# Side-chain swaps in a minibinder against a bacterial DNA alkylation repair protein

## The starting design and how it sits

The starting design is a 64-residue helical minibinder directed at a bacterial DNA alkylation repair protein. All structures and outcomes here come from computer predictions of the interface, not from measurements.

Target sequence: MAKEWIDSDEEMIAVTGWSAYANYLSITPNEELDIDEIRSLLNRVKDHVHEERNRVRYVMNSFVISVGSYVPELTEEAKLVAESIGKVHVDVGNTACKVPLATTYIKKVEDKDRVGVKRKTCIC

Starting binder sequence: HNYEGWTFEQLYERGKELRKTRDKEEIKEFIKFLLKVLREAYEAGDDARFFGYVDIISKLVILL

Modelled complex:
């Protein structure tokens, strides 16, 4: 479902799809994940993030962080993508949203030895 | 449920409740409504509401 929404022609659906996939990675056991699909999405971010609309840039950056944090098989690839894209500029306007640097965030997860540690649920 | 007129805070709390109960039919009904208000926020350029609704939907849809 999340992948189908990412491919939607409607920006609002695509944004929600990227966000859903990132949440999916945070709770789903690694053996259930489609690594080839996730790698393809990482490369899509690498190639296109800075050409995307403002809202899509926000959620694409979050996706890279989620892969690096929760998918150990792809953490090194996610770090390379994070380095390649650098700081993702998003106009967050009058919201309290912050746009973290993906390299810094993934490094913090690694330093705490928590790469691949899943959340129990999305409840919290 | 009829969600018309609910505040964002009420919708947010309903989302938390549904993530606990995991009632798929209630979740589908709720997401249908949330997609409506998501489109309204999107068309109005109301980014605060837009991303608030994205957050609620994205955490529920993965339970289906």
């Amino acid at each position: 479902m999340a992948k189908e929404w990412i491919d939607s022609d409607e920006e609002m659906i695509a944004v929600t799809g990227w966000s859903a996939y990132a949440n999916y990675l945070s709770i789903t056991p690694n053996e259930e994940l489609d690594i080839d699909e996730i790698r393809s999405l990482l490369n899509r971010v690498k190639d296109h993030v800075h050409e995307e609309r403002n809202r899509v840039r926000y959620v694409m950056n979050s996706f890279v962080i989620s892969v690096g944090s929760y998918v150990p098989e792809l953490t090194e690839e996610a770090k390379l993508v994070a380095e390649s894209i650098g700081k993702v500029h998003v106009d967050v306007g009058n919201t309290a949203c912050k746009v973290p640097l993906a390299t810094t965030y993934i490094k913090k997860v690694e330093d705490k030895d928590r790469v691949g540690v899943k959340r129990k649920t999305c409840i919290c | 449920h009829n969600y018309e007129g609910w505040t964002f805070e009420q919708l947010y709390e309903r989302g938390k409740e549904l993530r606990k109960t995991r009632d798929k039919e209630e979740i589908k009904e709720f997401i249908k409504f949330l997609l409506k208000v998501l489109r309204e926020a999107y068309e109005a350029g109301d980014d605060a509401r837009f991303f608030g609704y994205v957050d609620i939907i994205s955490k529920l849809v993965i339970l289906l």

The binder's third helix lies along the target, contacting residues from Met1 to Ile27, along with Arg55, Tyr58 and Cys122. Its second helix meets the target's Glu10, Glu11 and Met12, and its first reaches the target's Ile123. Each variant is built on and compared with the reference, the best design up to that point.

## The third helix and its second-helix neighbors

S58Y comes out far behind in the prediction. The binder's Ser58 hydrogen-bonds to the target's Ser19 and Asn23 and sits against Ala20. With tyrosine, the complex cannot be modelled reliably, plausibly because the ring is too large for this close approach.

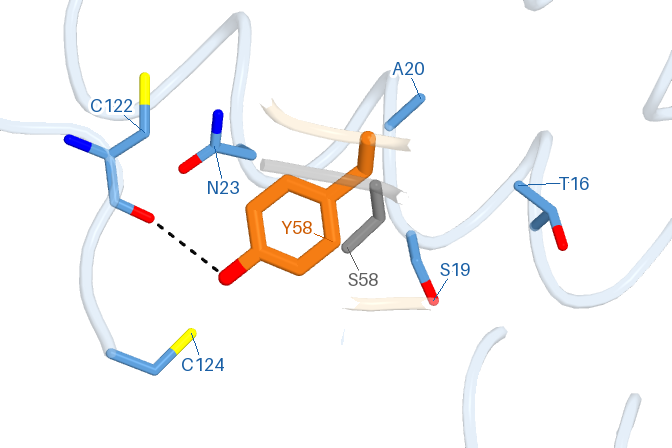
The S58Y swap near the target's Ser19, Ala20 and Asn23, with the old side chain gray, the new one orange and target residues blue. In every panel, a dashed line is a polar contact in that particular model; the text goes by what most predictions agree on, which may be fewer bonds.

Pairing S58G with V61F also falls far behind, again without a dependable structure. Glycine removes the binder's hydroxyl and tends to loosen helices, while phenylalanine adds bulk where Val61 meets the target's Met1 and Trp5. Either could be responsible.

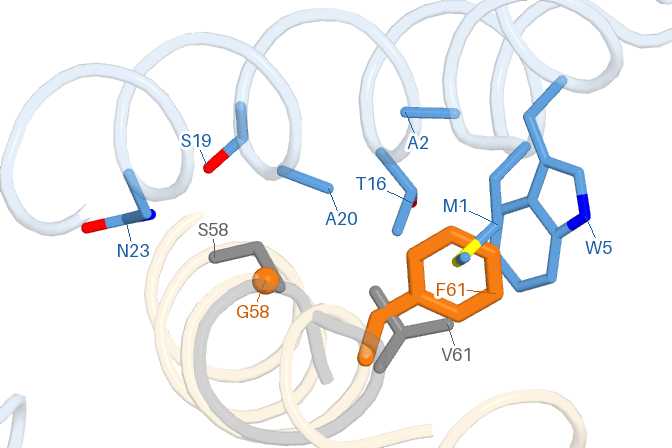
S58G and V61F near the target's Met1, Trp5, Ser19 and Asn23.

The variant with R39E and V54K comes out behind. The binder's Glu39 still touches the target's Met12 but loses arginine's salt bridge to Glu10. Lys54 leaves the target's Val15 for Thr16 and Ser19, hydrogen-bonding to the latter, while the binder's Ser58 loses its own bond to Ser19. The new contacts apparently do not repay the losses.

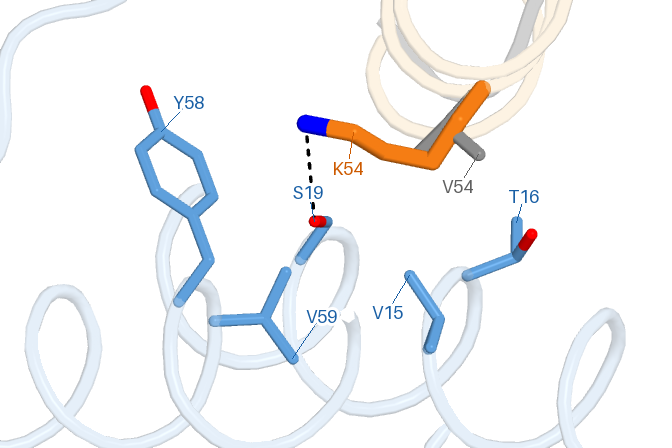
V54K near the target's Val15, Thr16 and Ser19.

L38V with R39L lands far behind, and its placement is uncertain. Both original side chains rest against the target's Met12. Valine's shorter reach and leucine's inability to form a salt bridge with the target's Glu10 are possible causes.

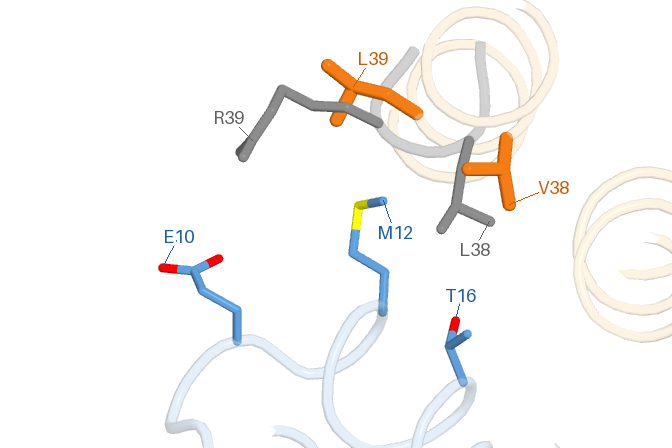
L38V and R39L near the target's Glu10 and Met12.

Together, F50Y and F51Y come out behind in the prediction. Both binder rings keep their partners, and Tyr50 adds a hydrogen bond to the backbone of the target's Met12, although the binder's Arg19 loses touch with the target's Ile123. Putting a hydroxyl in the largely nonpolar site by the target's Met12 and Val15 may cost more than the bond returns.

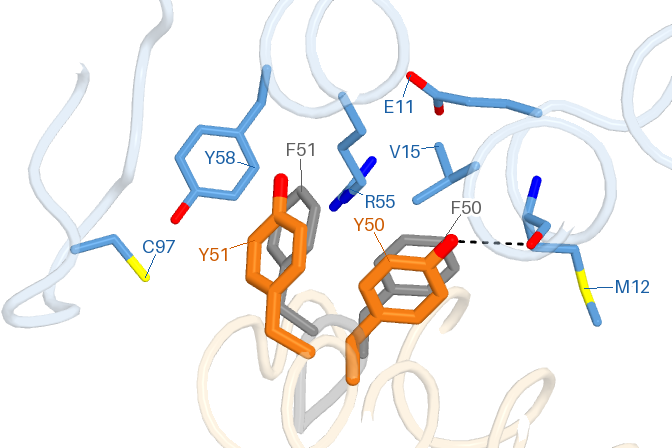
F50Y and F51Y near the target's Met12, Val15, Arg55 and Tyr58.

The prediction puts V54L with I57V far behind and yields no trustworthy arrangement. In the reference, Val54 meets the target's Val15, and Ile57 meets its Trp5 and Thr16. Both swaps preserve hydrophobic character, so shape probably matters at one or both sites.

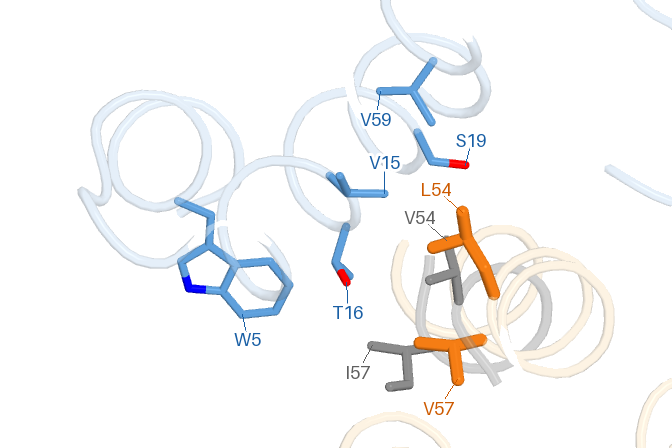
V54L and I57V near the target's Trp5, Val15 and Thr16.

L38D combined with F50H also comes out far behind. Both new side chains still reach the target's Met12, and His50 keeps Arg55 but loses Val15. A charge and a polar ring are likely poor substitutes for nonpolar cover over methionine.

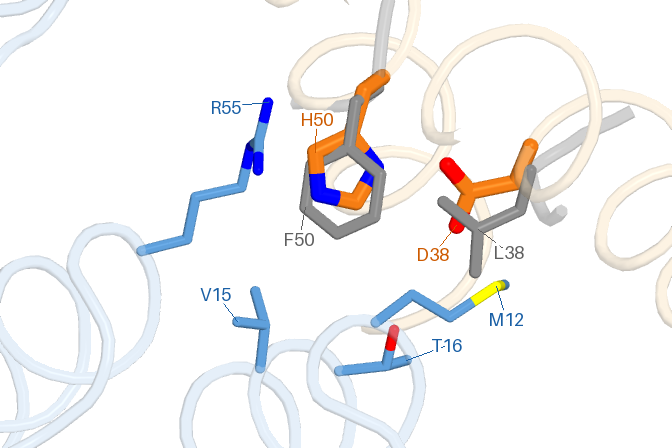
L38D and F50H near the target's Met12, Val15 and Arg55.

## The first and second helices and the Arg55 patch

I31V with Y42A comes out ahead in the prediction and becomes the reference. The binder's Ile31 has no consistent target contact, and Val31 only grazes the target's Trp5. Tyr42 hydrogen-bonds to the target's Glu11 and lies against Met12 and Arg55, whereas alanine merely brushes Arg55. The contacts do not explain the gain, and neither swap can be credited alone.

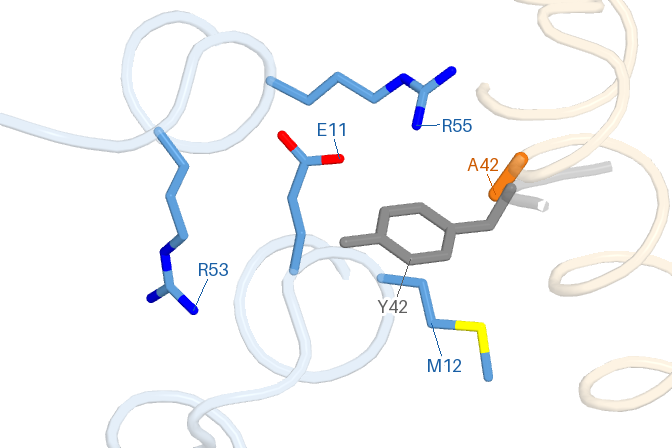
Y42A near the target's Glu11, Met12 and Arg55.

R19M also comes out ahead and is carried forward. In the current reference, the binder's Arg19 only skims the target's Cys122 and Ile123, while methionine settles against Ile123. A flexible, uncharged side chain is presumably a better partner for isoleucine.

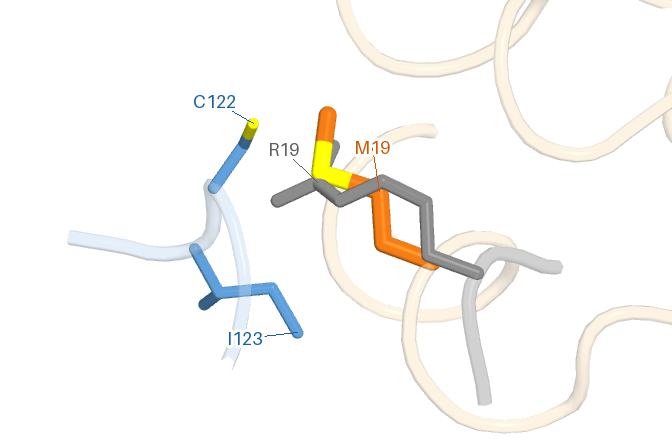
R19M near the target's Cys122 and Ile123.

F30L finishes about level and is not kept. Neither side chain engages the target consistently, and the loss of contact between the binder's Val61 and the target's Met1 has no evident cost.

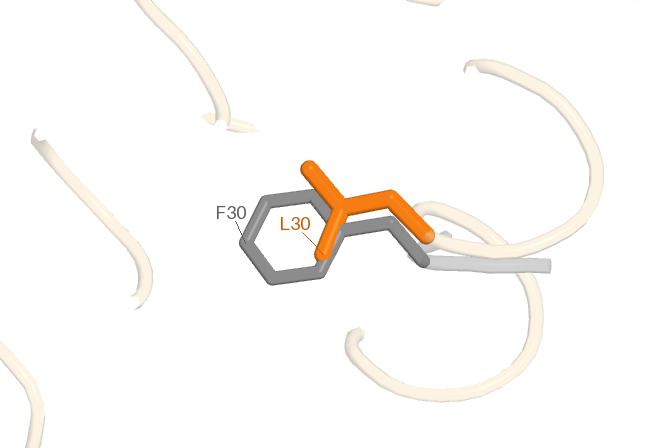
F30L, with no target residue close enough to be drawn.

With A42Y and F51Y, the design comes out ahead, and both swaps enter the reference. The restored Tyr42 regains its hydrogen bond to the target's Glu11 and its contacts with Met12 and Arg55. The binder's Tyr51 keeps the target's Arg55 and Tyr58 and adds Cys97. Their separate contributions are unknown, but the result suggests that F50Y was the liability in the earlier tyrosine pair.

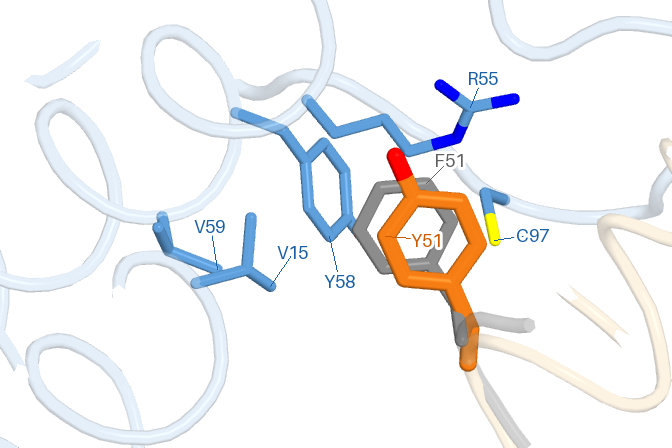
F51Y near the target's Arg55, Tyr58 and Cys97.

## The third helix and the Cys97 and Cys122 loops

V54A with K59R falls behind in the prediction. Alanine makes only glancing contact with the target's Val15 and Thr16, and the binder's Ser58 loses its bond to Ser19. Arg59 preserves lysine's hydrogen bond to the backbone of the target's Cys122 but comes close to the target's Arg119. Thinner packing and charge repulsion may both contribute.

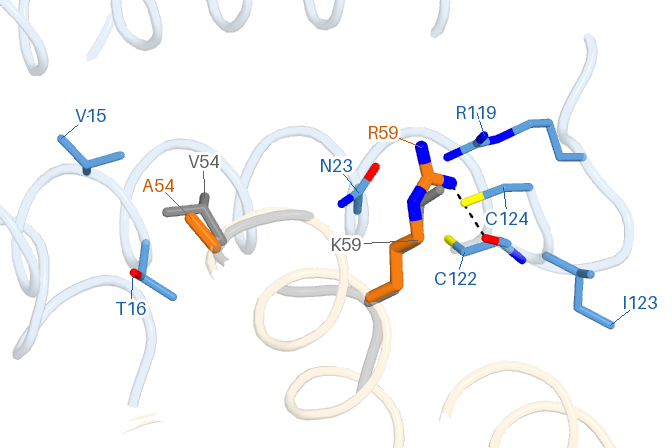
V54A and K59R near the target's Val15, Thr16, Arg119 and Cys122.

Y51R leaves the prediction essentially unchanged, so tyrosine stays. Arginine retains contact with the target's Cys97 while giving up Arg55 and Tyr58, which suggests that a ring is not essential here.

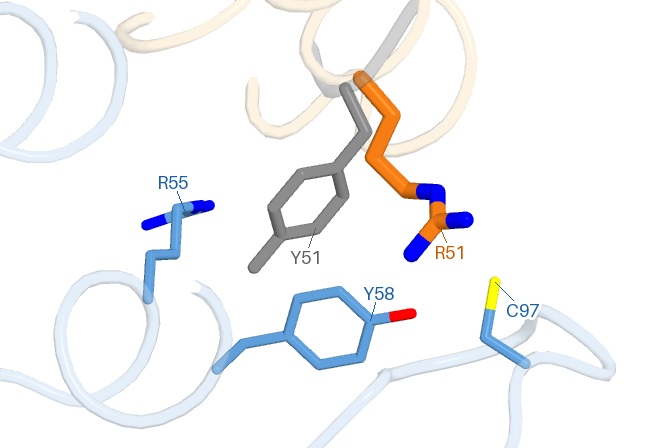
Y51R near the target's Arg55, Tyr58 and Cys97.

## Charged residues around the rim

R22L with R39Q comes out far behind. The binder's loop residue Arg22 only brushes the target's Lys120, and leucine finds no lasting partner. Gln39 stays against the target's Met12 but lacks the salt bridge to Glu10. That is the clearest interface loss, though the loop swap could also affect the binder's fold.

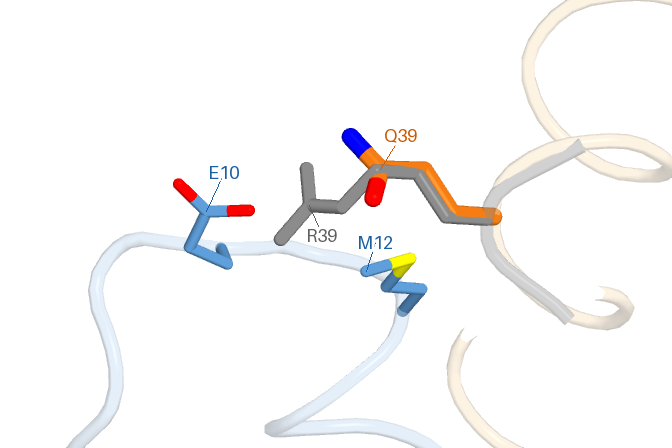
R39Q near the target's Glu10 and Met12.

The prediction also places K16D with K59L far behind. The binder's Lys16 lies against the target's Ile123, which the shorter aspartate hardly reaches. Leu59 contacts the target's Asn23 and Cys122 but cannot hydrogen-bond to the Cys122 backbone through its side chain. The binder's Leu64 gains contact with the target's Met1, apparently too little to offset the weaker hold on the loop.

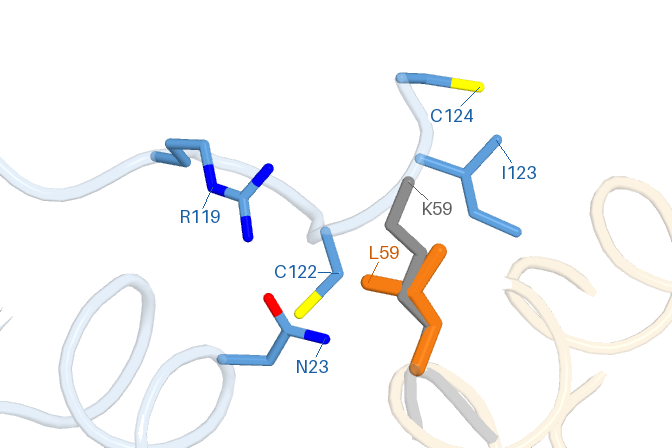
K59L near the target's Asn23, Cys122 and Ile123.

E40K comes out about even and is not adopted. Neither residue makes sustained contact with the target, which probably explains why the charge reversal matters so little.

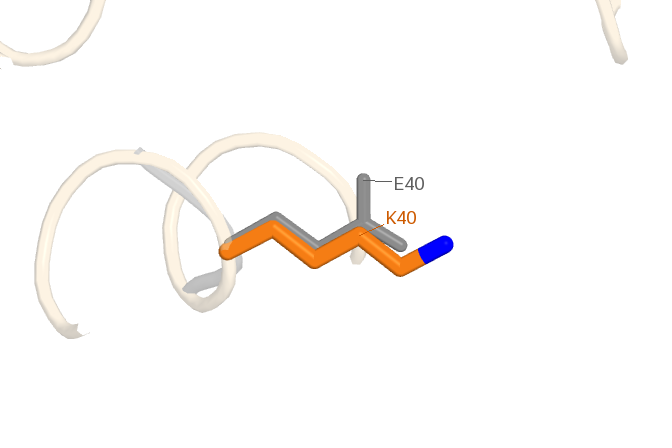
E40K, with no target residue near enough to be shown.

R39Y together with Y42K comes out behind. Both new binder residues touch the target's Met12, and Lys42 takes over the salt bridge to Glu10. The hydrogen bond to the target's Glu11 and the ring's contact with Arg55 disappear, so relocating the positive charge seems insufficient to make up for them.

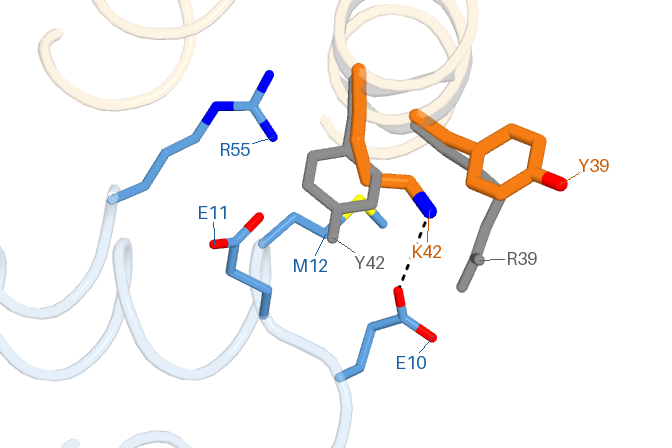
R39Y and Y42K near the target's Glu10, Glu11, Met12 and Arg55.

## The resulting design

The best design overall carries R19M, I31V and F51Y, with Tyr42 restored. It comes out far ahead of the starting design, and its interface is predicted with confidence.

Final binder sequence: HNYEGWTFEQLYERGKELMKTRDKEEIKEFVKFLLKVLREAYEAGDDARFYGYVDIISKLVILL

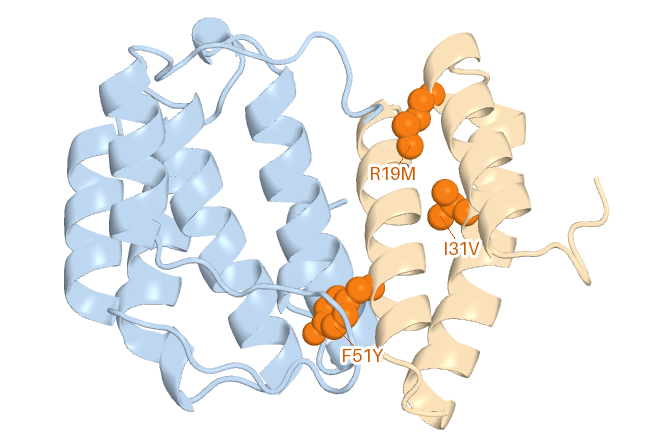
The whole final complex, with the target pale blue, the binder pale orange and side chains that differ from the start as orange spheres.

## What the target wants from a binder

The predictions favor a closely fitted nonpolar center: binder Leu38 and Phe50 over the target's Met12, Val54 against Val15, and Ile57 and Val61 against Trp5. The binder's Ile62, never varied, extends this surface to the target's Tyr24 and Ile27. Position 58 appears to need a small hydrogen-bonding side chain facing the target's Ser19 and Asn23.

Around this center, the favored design pairs Arg39 with the target's Glu10, Tyr42 with Glu11, and the untested Asp47 with Arg55, although a variant lacking Tyr42 also comes out ahead. Lys59 bonds to the backbone of the target's Cys122, while Met19 and Lys16 cover its Ile123. Binder position 51 accepts tyrosine or arginine, and positions 30 and 40 tolerate the swaps tried.

The predictions argue against bulk at binder position 58, polar groups at 38 and 50, size changes at 54 and 57, and replacing Arg39 or Lys59. Except for S58Y, these warnings rest on paired swaps, so the blame assigned to any one position remains an inference.